The starting design is an antibody Fv that sits on small ribosomal subunit protein uS8, straddling a surface loop, with VH reaching the neighbouring strands and VL reaching a helix. All structures and effects described here come from a structural model and are plausible predictions that have not been checked by experiment.

Target sequence: MTMTDPIADFLTRLRNANSAYHDEVTLPHSKLKANIAEILKREGYISDYRTEDARVGKSLVVQLKYGPSRERSIAGLRRVSKPGLRVYAKSTNLPRVLGGLGVAIISTSSGLLTDRQAARQGVGGEVLAYVW

Starting design: VH: QVQLVQSGAEVKKPGSSVKVSCKASGYTSDEYSISWVRQAPGQGLEWIGGIVLGYDITNYNAKFQGRVTITVDKSTTTAYMELSSLRSEDTAVYFCARHSIFPGLEDDNVWGQGTTVTVSS VL: DIQMTQSPSSLSASVGDRVTITCKASQSIYSWLAWYQQKPGKAPKFLIYAASNRASGVPDRFSGSGSGTDFTLTISSLQPEDFATYFCQQYYDSPYTFGQGTKLEIK

The predicted pose of the binder on its target:
Amino acid sequence: MTMTDPIADFLTRLRNANSAYHDEVTLPHSKLKANIAEILKREGYISDYRTEDARVGKSLVVQLKYGPSRERSIAGLRRVSKPGLRVYAKSTNLPRVLGGLGVAIISTSSGLLTDRQAARQGVGGEVLAYVW
Amino acid sequence: QVQLVQSGAEVKKPGSSVKVSCKASGYTSDEYSISWVRQAPGQGLEWIGGIVLGYDITNYNAKFQGRVTITVDKSTTTAYMELSSLRSEDTAVYFCARHSIFPGLEDDNVWGQGTTVTVSS
Amino acid sequence: DIQMTQSPSSLSASVGDRVTITCKASQSIYSWLAWYQQKPGKAPKFLIYAASNRASGVPDRFSGSGSGTDFTLTISSLQPEDFATYFCQQYYDSPYTFGQGTKLEIK
């Protein structure tokens, strides 16, 4: 099976695990997925992530985050830029998700940044996803 | 086309509460927010707070924290704003507005007609 | 809170005039600024988002510019329907504050 959008697959697995109140989700590792997980951790959407050896290559394990009353830390996830239909934003027209309560993940020349970080640095890039 | 229809004018005494409704007719989805904005007579606009449809995510202006509650009834597509412990300076027209939570889309910002709330003794 | 200060508070102009209204933020809001038009007894009408992008259905005589702390709304060649009060609003950080308004009157 050919994986045509690994980021969409990652977000779908996160969404499904989050909806089912799983503690963790495990999927094939990539540097891009790990970088997305780092943003999700720093922004408070997941509690942690780690890399584990697998039979072939490595796995990314994401620890999902819930509040004391089982409030989901991730309310929603949306894949934005896709293979075959890329979406870009200029530094002067960066997306703002829920007036800043959510984040956009943007691939820039300086690496993956949130919309706020990209605005602060005065850079634009490819809009990978919205999280809220 | 989406329309926001608000409840009728209210006259209230200081210390009481008011609950203003905002019913969306037409298309709306989990990707929209309902915000509340007020305008005192002859004054500018003041953002009160909002709620994201479908996710029950609220955000309030700290000025109103503790006195305002914003809710939504998804079955009727109706948002509510309740303001308690009313004072004379709460006299204003209260507007609801729907907007997309994803800027850069070609969604219209849609406003209700306004609800006049008068607080007098 | 981020304060939004508009200039001027009011102005008079004639049909066909070009007018410029400014809005200044107390701190950088980058480009997260909207403009609204409000006629007496009516709800505000959305004009501009992200400082410079016209909302759907807004005539191209309306344009916005600026970033950081200083923003302008320009109306080229005023029409009779443009006499109204104009507000800016920042949506960078809660609470999403408005400017005090600029009343545009017929001369």
């Amino acid at each position: 099976m050919t994986m045509t959008d690994p980021i969409a697959d990652f977000l779908t697995r996160l969404r499904n695990a989050n909806s089912a109140y799983h503690d963790e989700v495990t999927l094939p590792h990539s540097k891009l997925k790990a970088n997305i997980a780092e943003i999700l951790k720093r922004e408070g959407y997941i509690s942690d992530y780690r890399t584990e050896d697998a039979r072939v290559g490595k796995s990314l394990v994401v620890q999902l985050k819930y509040g004391p009353s089982r409030e989901r830390s991730i309310a929603g996830l949306r894949r934005v830029s896709k293979p075959g239909l890329r979406v870009y934003a200029k530094s002067t027209n960066l997306p703002r998700v829920l007036g800043g309560l959510g984040v956009a993940i943007i691939s820039t020349s300086s690496g993956l940044l949130t919309d706020r970080q990209a605005a602060r640095q005065g850079v634009g890039g490819e809009v990978l996803a919205y999280v809220w | 086309q989406v329309q926001l229809v608000q409840s009728g004018a209210e006259v209230k005494k200081p210390g009481s509460s008011v609950k203003v409704s905002c019913k969306a007719s037409g298309y709306t989805s989990d990707e929209y927010s309902i915000s509340w904005v007020r305008q005192a007579p002859g004054q500018g606009l003041e953002w009160i707070g909002g709620i994201v449809l479908g996710y029950d995510i609220t955000n309030y202006n700290a000025k109103f924290q503790g006195r305002v509650t914003i809710t939504v009834d998804k079955s009727t597509t109706t948002a509510y704003m309740e303001l308690s412990s009313l004072r004379s300076e709460d006299t204003a027209v209260y507007f609801c507005a729907r907007h997309s939570i994803f800027p850069g889309l070609e969604d219209d910002n849609v406003w209700g007609q306004g609800t006049t709330v008068t607080v007098s003794s | 809170d981020i304060q939004m200060t508009q200039s001027p508070s009011s102005l008079s102009a004639s049909v066909g005039d070009r007018v410029t209204i400014t809005c200044k933020a107390s701190q950088s809001i980058y480009s997260w600024l909207a403009w609204y038009q409000q006629k007496p007894g009516k709800a505000p009408k959305f004009l501009i988002y992200a400082a410079s992008n016209r909302a759907s259905g807004v005539p191209d005589r309306f344009s916005g510019s600026g970033s950081g702390t200083d923003f302008t709304l320009t109306i080229s060649s005023l029409q009779p329907e443009d006499f109204a009060t104009y507000f800016c609003q920042q949506y960078y950080d809660s609470p999403y504050t408005f400017g005090q308004g600029t009343k545009l009157e017929i001369k």

Numbering is sequential along each chain, and residues without a VH or VL prefix belong to the target. VH Ile101 pairs its backbone with that of Leu98 in the loop, while VL Trp32, VL Tyr91 and VL Tyr92 gather around Arg96. On the strands, VH Tyr55 and VH Phe102 lie against Trp132, and VH Glu31 forms a salt bridge with Arg78. VL Tyr30 rests on the helix. Each mutant is built from and compared with the reference, the best design up to that point.

The first mutant is VH Phe102→Leu + VL Tyr91→Asp. The CDR-H3 phenylalanine contacts Arg78, Val97, Tyr130 and Trp132, and the CDR-L3 tyrosine lies against Arg96. The predicted effect on binding is a large reduction, and no reliable bound arrangement emerges. Two aromatic faces are lost, and a negative charge near Arg96 apparently fails to compensate, although neither replacement can be blamed individually.

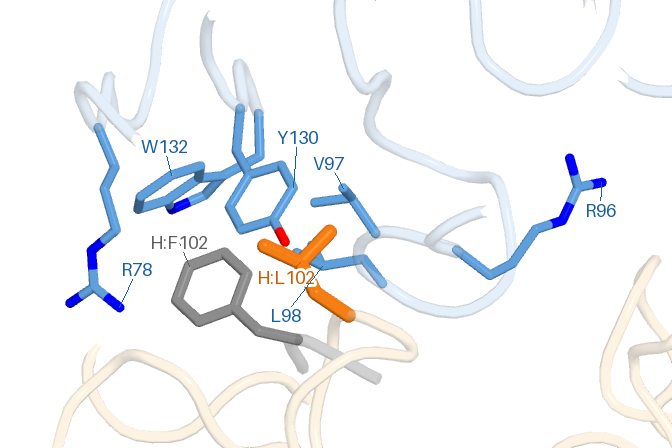
VH Phe102→Leu is overlaid on the reference pose near Arg78, Val97, Tyr130 and Trp132, with the old side chain gray, the new one orange and target residues blue. Here and below, any dashes link polar atoms that lie close in one sampled model; the text follows the consensus of the predictions, so the two can differ.

In VH Pro103→Met + VH Leu105→Ala + VH Asn109→Tyr, all within CDR-H3, only the proline starts with steady contacts, to Pro95 and Arg96. This mutant is predicted to bind more tightly and becomes the reference. VH Met103 makes a backbone-to-backbone hydrogen bond with Arg96, VH Ala105 grazes Tyr130, and VH Tyr109 has no lasting contact. Elsewhere, VH Glu31 meets Trp132 and VL Ala50 meets Asn93, while VL Trp32 loses its packing against Leu94. Proline lacks a backbone NH, so supplying one may help, but the three replacements are not tested separately.

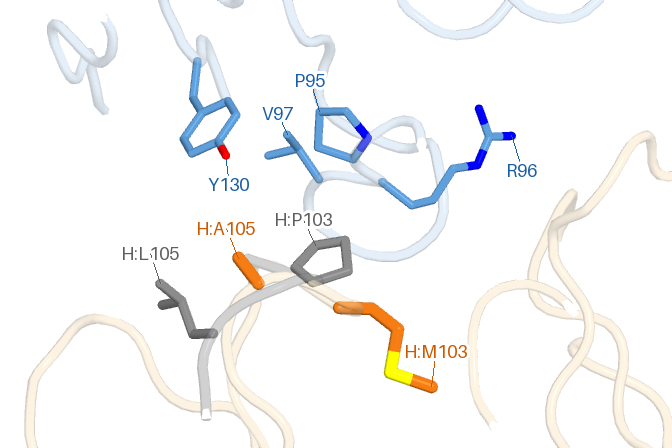
VH Pro103→Met and VH Leu105→Ala are shown with Pro95, Arg96, Val97 and Tyr130.

The next mutant is VH Val52→Ile + VL Trp32→Tyr + VL Asp93→Ser. The CDR-H2 valine touches Leu98, and the CDR-L3 aspartate skims Arg96, Gly99 and Arg116. The CDR-L1 tryptophan hydrogen-bonds to the Leu94 backbone and contacts Arg96, Asp115 and Ala119. The combination severely compromises predicted affinity, leaving the placement of the Fv uncertain. Loss of the indole or crowding at Leu98 could be responsible.

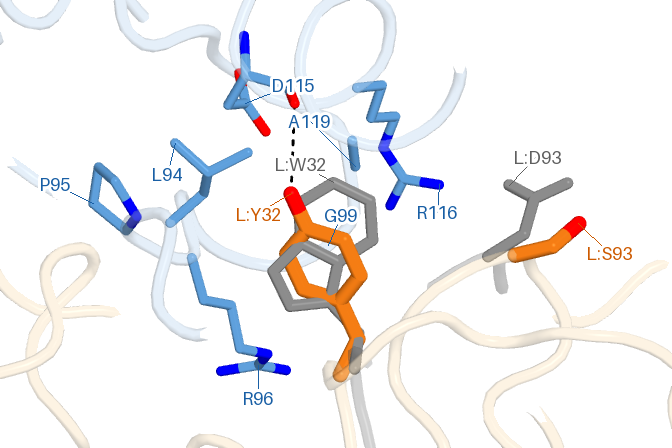
VL Trp32→Tyr and VL Asp93→Ser are shown with Leu94, Arg96, Gly99, Asp115, Arg116 and Ala119.

VL Tyr30→Arg + VL Trp32→Gln + VL Tyr92→Glu alters the same tryptophan and two nearby tyrosines. VL Tyr30 lies on Ala119 and Arg120, while VL Tyr92 packs against and hydrogen-bonds to both Arg96 and Arg116. The modelled effect is a steep fall in binding, with no well-defined complex. Flexible polar side chains probably cannot replace the flat surfaces that these rings offer the target's arginines.

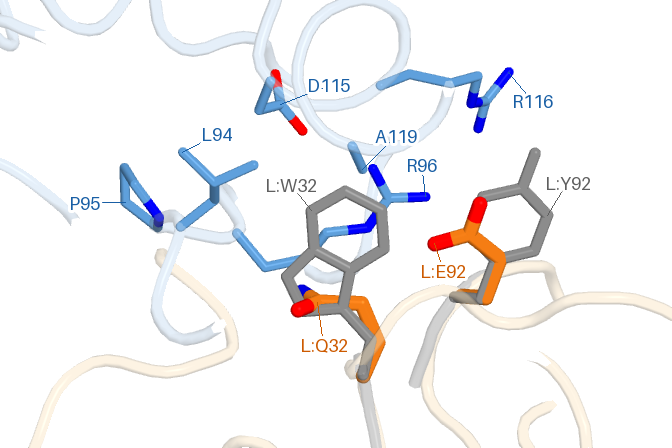
VL Trp32→Gln and VL Tyr92→Glu are overlaid on the reference pose near Leu94, Arg96, Asp115, Arg116 and Ala119.

VL Tyr30→Leu + VL Tyr96→Arg changes the helix contact together with a CDR-L3 tyrosine that touches Gly99 and hydrogen-bonds to its backbone. Against the reference, this mutant is expected to bind far more weakly, and its position is unresolved. Adding positive charge near an arginine-rich surface may compound the loss of both rings.

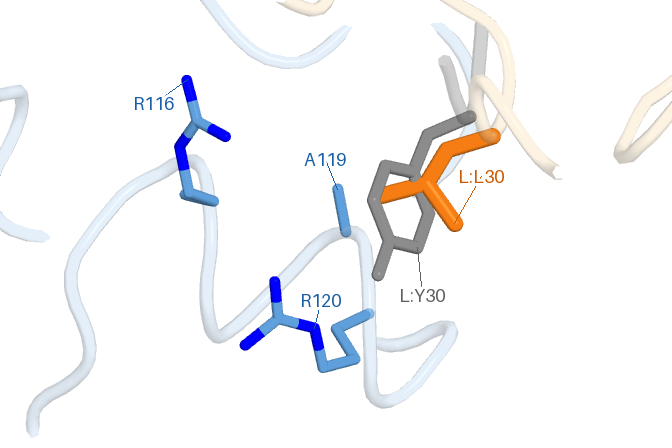
VL Tyr30→Leu is shown with Arg116, Ala119 and Arg120.

VH Ile101→Leu exchanges isomers at the CDR-H3 position that bonds to the Leu98 backbone and packs against Leu98 and Trp132. The replacement sharply lowers computed affinity, and no dependable pose is found. Because size and hydrophobicity hardly change, shape is the likely cause: the β-branched isoleucine may both fit this spot and hold its backbone in a conformation suited to pairing.

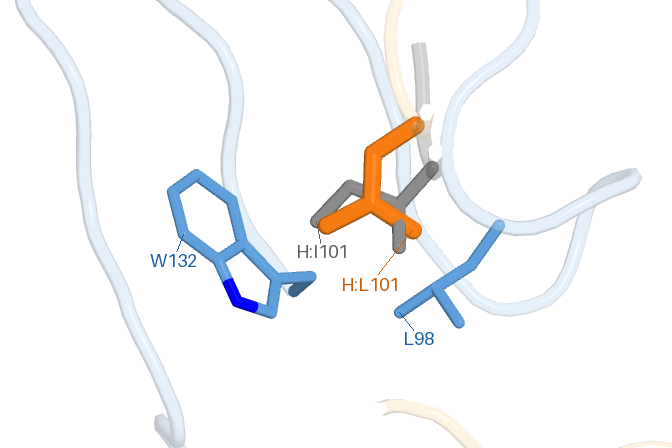
VH Ile101→Leu is overlaid on the reference pose beside Leu98 and Trp132.

VL Trp32→Ser changes only the tryptophan that spans Leu94 and Arg96 in the loop and Asp115 and Ala119 in the helix. Its predicted effect is to reduce binding greatly, without a settled complex. All three mutants lacking this tryptophan fare similarly, which suggests that the site needs the indole's combination of a broad face and a hydrogen-bond donor.

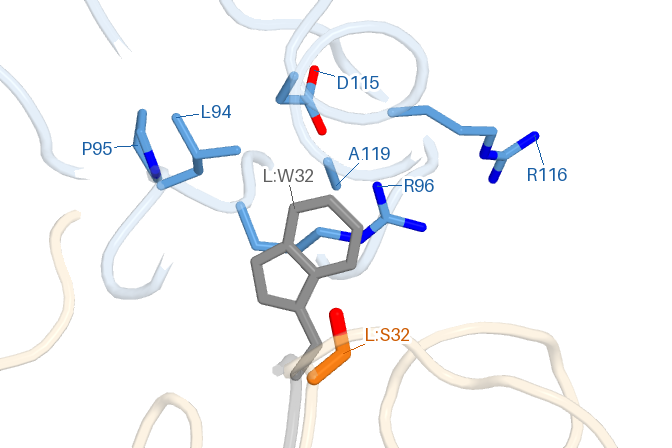
VL Trp32→Ser is overlaid on the reference pose near Leu94, Arg96, Asp115 and Ala119.

VH Ile57→Phe enlarges a CDR-H2 residue that only brushes Ala75. The mutant is computed to bind much more weakly than the reference and cannot be placed with confidence. So faint a contact does not explain the loss, though there may be too little room for a rigid ring.

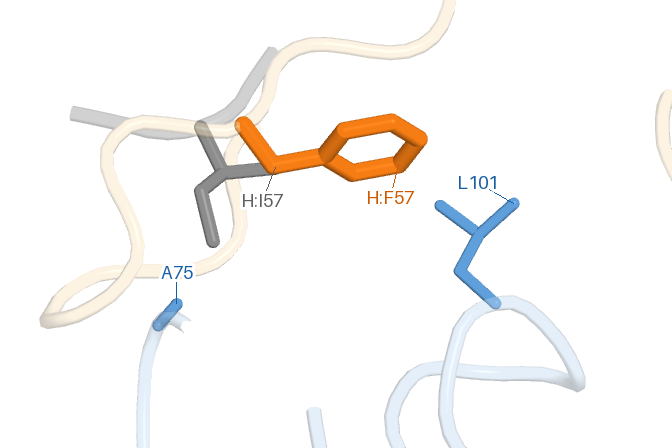
VH Ile57→Phe is overlaid on the reference pose beside Ala75 and Leu101.

VH Tyr55→Phe removes the hydroxyl from the CDR-H2 ring lying against Ala75 and Trp132. The replacement heavily compromises predicted affinity, and the binding geometry becomes uncertain. The tyrosine shows no hydrogen bond to the target, so its contacts leave this result unexplained.

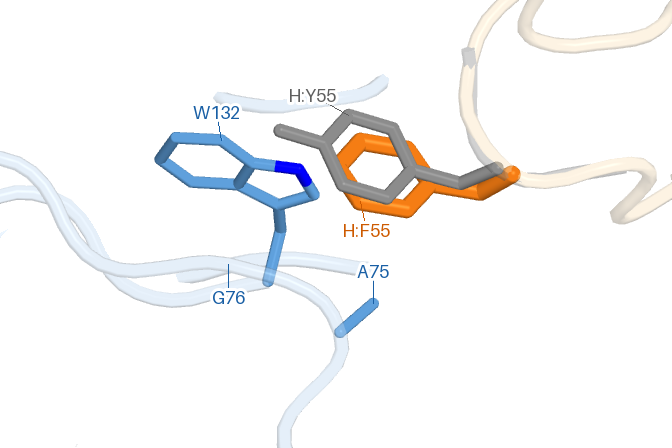
VH Tyr55→Phe is overlaid on the reference pose near Ala75, Gly76 and Trp132.

VH Ser33→Ala + VH Met103→Gln replaces a CDR-H1 serine in marginal contact with Leu98 and the methionine whose backbone pairs with Arg96. The predicted effect is improved binding, and both replacements enter the reference. VH Ala33 makes no steady contact, whereas VH Gln103 keeps the Arg96 bond and adds one to the Gly99 backbone. An amide suits the exposed backbone of a loop and may account for the gain, although the alanine could also contribute.

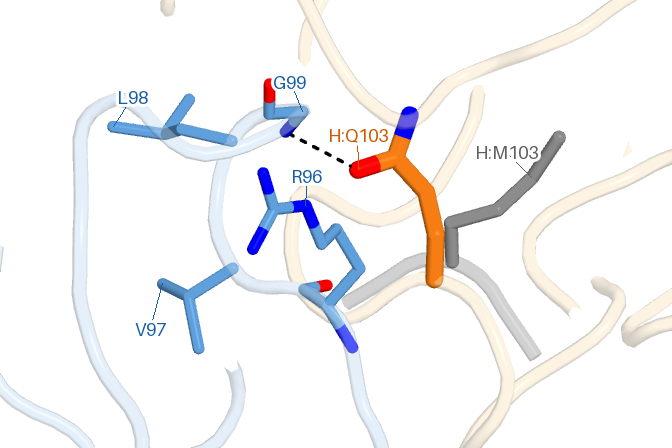
VH Met103→Gln is shown with Arg96, Val97, Leu98 and Gly99.

VH Glu31→Phe + VH Gln103→Pro changes the CDR-H1 glutamate that pairs with Arg78 and touches Trp132, along with the glutamine bonded to Arg96 and Gly99. This mutant binds far more weakly in the model, which yields no trustworthy pose. Phenylalanine cannot form the salt bridge, and proline cannot donate hydrogen bonds. The starting design docks with this proline, so the glutamate may matter, but its share is not isolated.

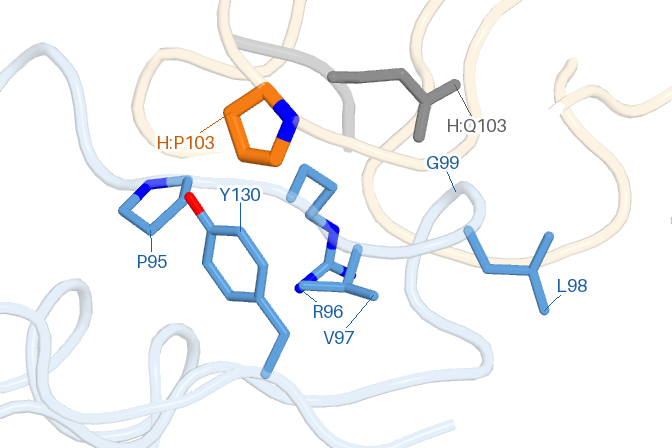
VH Gln103→Pro is shown with the loop from Pro95 to Gly99 and with Tyr130.

VL Tyr30→Asp puts an acid in place of the CDR-L1 ring covering Ala119 and Arg120. The replacement greatly diminishes expected affinity, and no clear docking remains. Although its charge complements arginine, aspartate probably covers too little of the helix. A preference for a ring would also fit the mutants carrying arginine or leucine here.

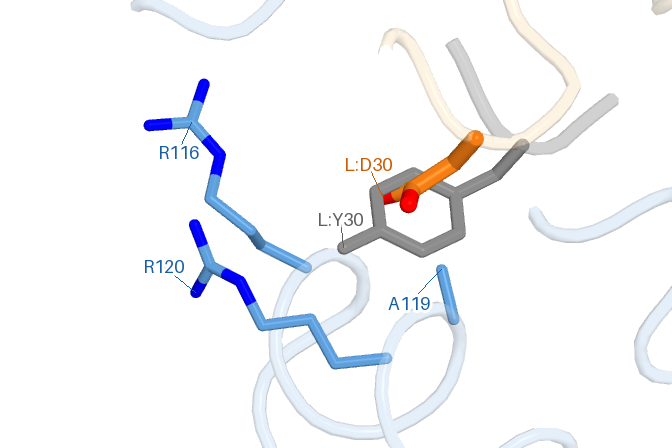
VL Tyr30→Asp is shown with Arg116, Ala119 and Arg120.

VL Tyr49→Asn alters a framework residue that just reaches Asn93. It does essentially nothing to predicted binding and is not carried forward. The new asparagine has no persistent target contact, suggesting that the original touch contributes little.

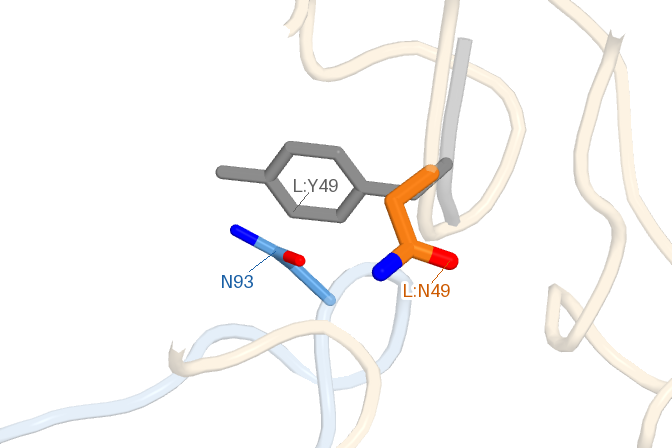
VL Tyr49→Asn is shown with Asn93.

VL Pro95→Ser changes a CDR-L3 residue with no steady contact of its own. The mutant is predicted to bind more tightly and becomes the reference. The serine also stays off the target, but adjacent VL Ser94 gains a backbone-to-backbone hydrogen bond with Gly99. In addition, VL Trp32 now meets Arg116 and VH Tyr55 meets Gly76. Releasing the proline's constraint plausibly lets CDR-L3 settle against the target loop.

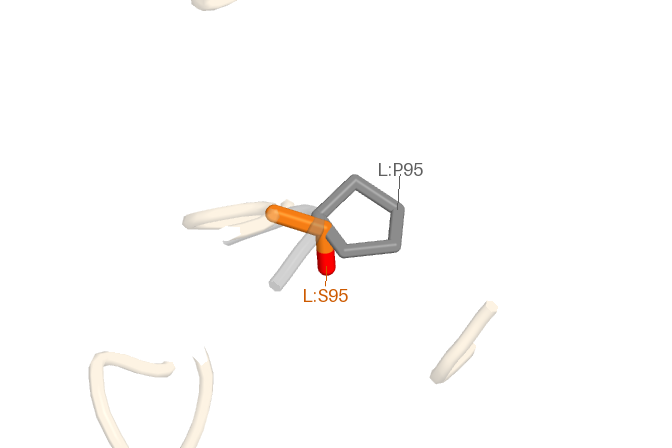
VL Pro95→Ser is shown with no target residue near enough to be drawn.

VH Tyr55→Met substitutes a flexible chain for the ring now contacting Ala75, Gly76 and Trp132. The replacement lowers predicted affinity and is not kept. Methionine retains only the Ala75 contact, and the complex also loses a salt bridge from VH Glu106 to Arg78 and the packing of VL Tyr92 on Arg116. Reduced coverage of the strands is a likely cause, though the larger loss with phenylalanine indicates that a ring alone is insufficient.

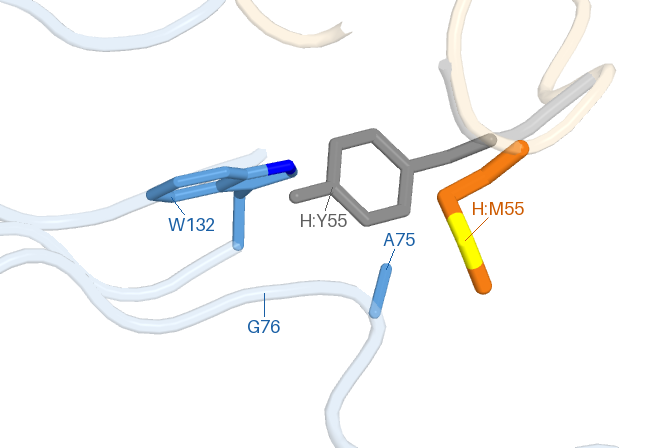
VH Tyr55→Met is shown with Ala75, Gly76 and Trp132.

The best design overall is VH Ser33→Ala + VH Pro103→Gln + VH Leu105→Ala + VH Asn109→Tyr + VL Pro95→Ser. It is predicted to bind far better than the starting design, with a confidently modelled interface.

Final design: VH: QVQLVQSGAEVKKPGSSVKVSCKASGYTSDEYAISWVRQAPGQGLEWIGGIVLGYDITNYNAKFQGRVTITVDKSTTTAYMELSSLRSEDTAVYFCARHSIFQGAEDDYVWGQGTTVTVSS VL: DIQMTQSPSSLSASVGDRVTITCKASQSIYSWLAWYQQKPGKAPKFLIYAASNRASGVPDRFSGSGSGTDFTLTISSLQPEDFATYFCQQYYDSSYTFGQGTKLEIK

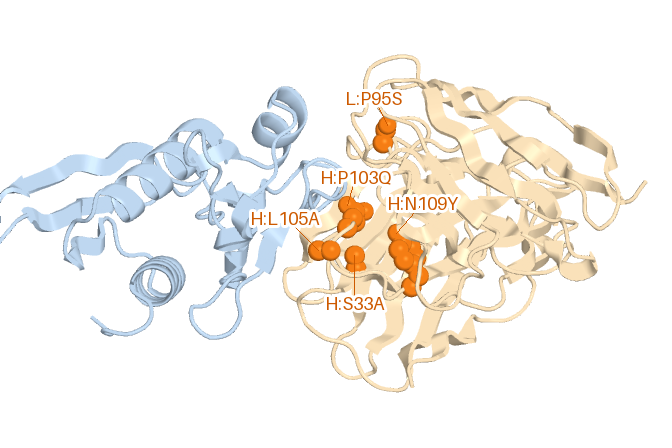
The whole final complex is shown with the target pale blue, the binder pale orange and side chains that differ from the start as orange spheres.

Taken together, the predictions favor a binder that hydrogen-bonds along the target backbone from Leu94 to Gly99 and covers both flanks with aromatic rings. At the loop, they favor isoleucine at VH 101, glutamine at VH 103 and serine rather than proline at VL 95. Single replacements support tryptophan at VL 32 and tyrosine at VL 30 on the helix side, and tyrosine at VH 55 on the strands. VH Phe102, VL Tyr91, VL Tyr92 and VL Tyr96 also appear worth keeping, though they are changed only in combinations. The same holds for VH Glu31, which joins VH Glu106 in offering negative charge to Arg78.

The predictions disfavor trading interface rings for small or charged side chains, even acids beside the target's arginines, and placing a bulky ring at VH 57. Seemingly conservative replacements also warrant caution, since leucine at VH 101 and phenylalanine at VH 55 each cause a large loss of predicted binding.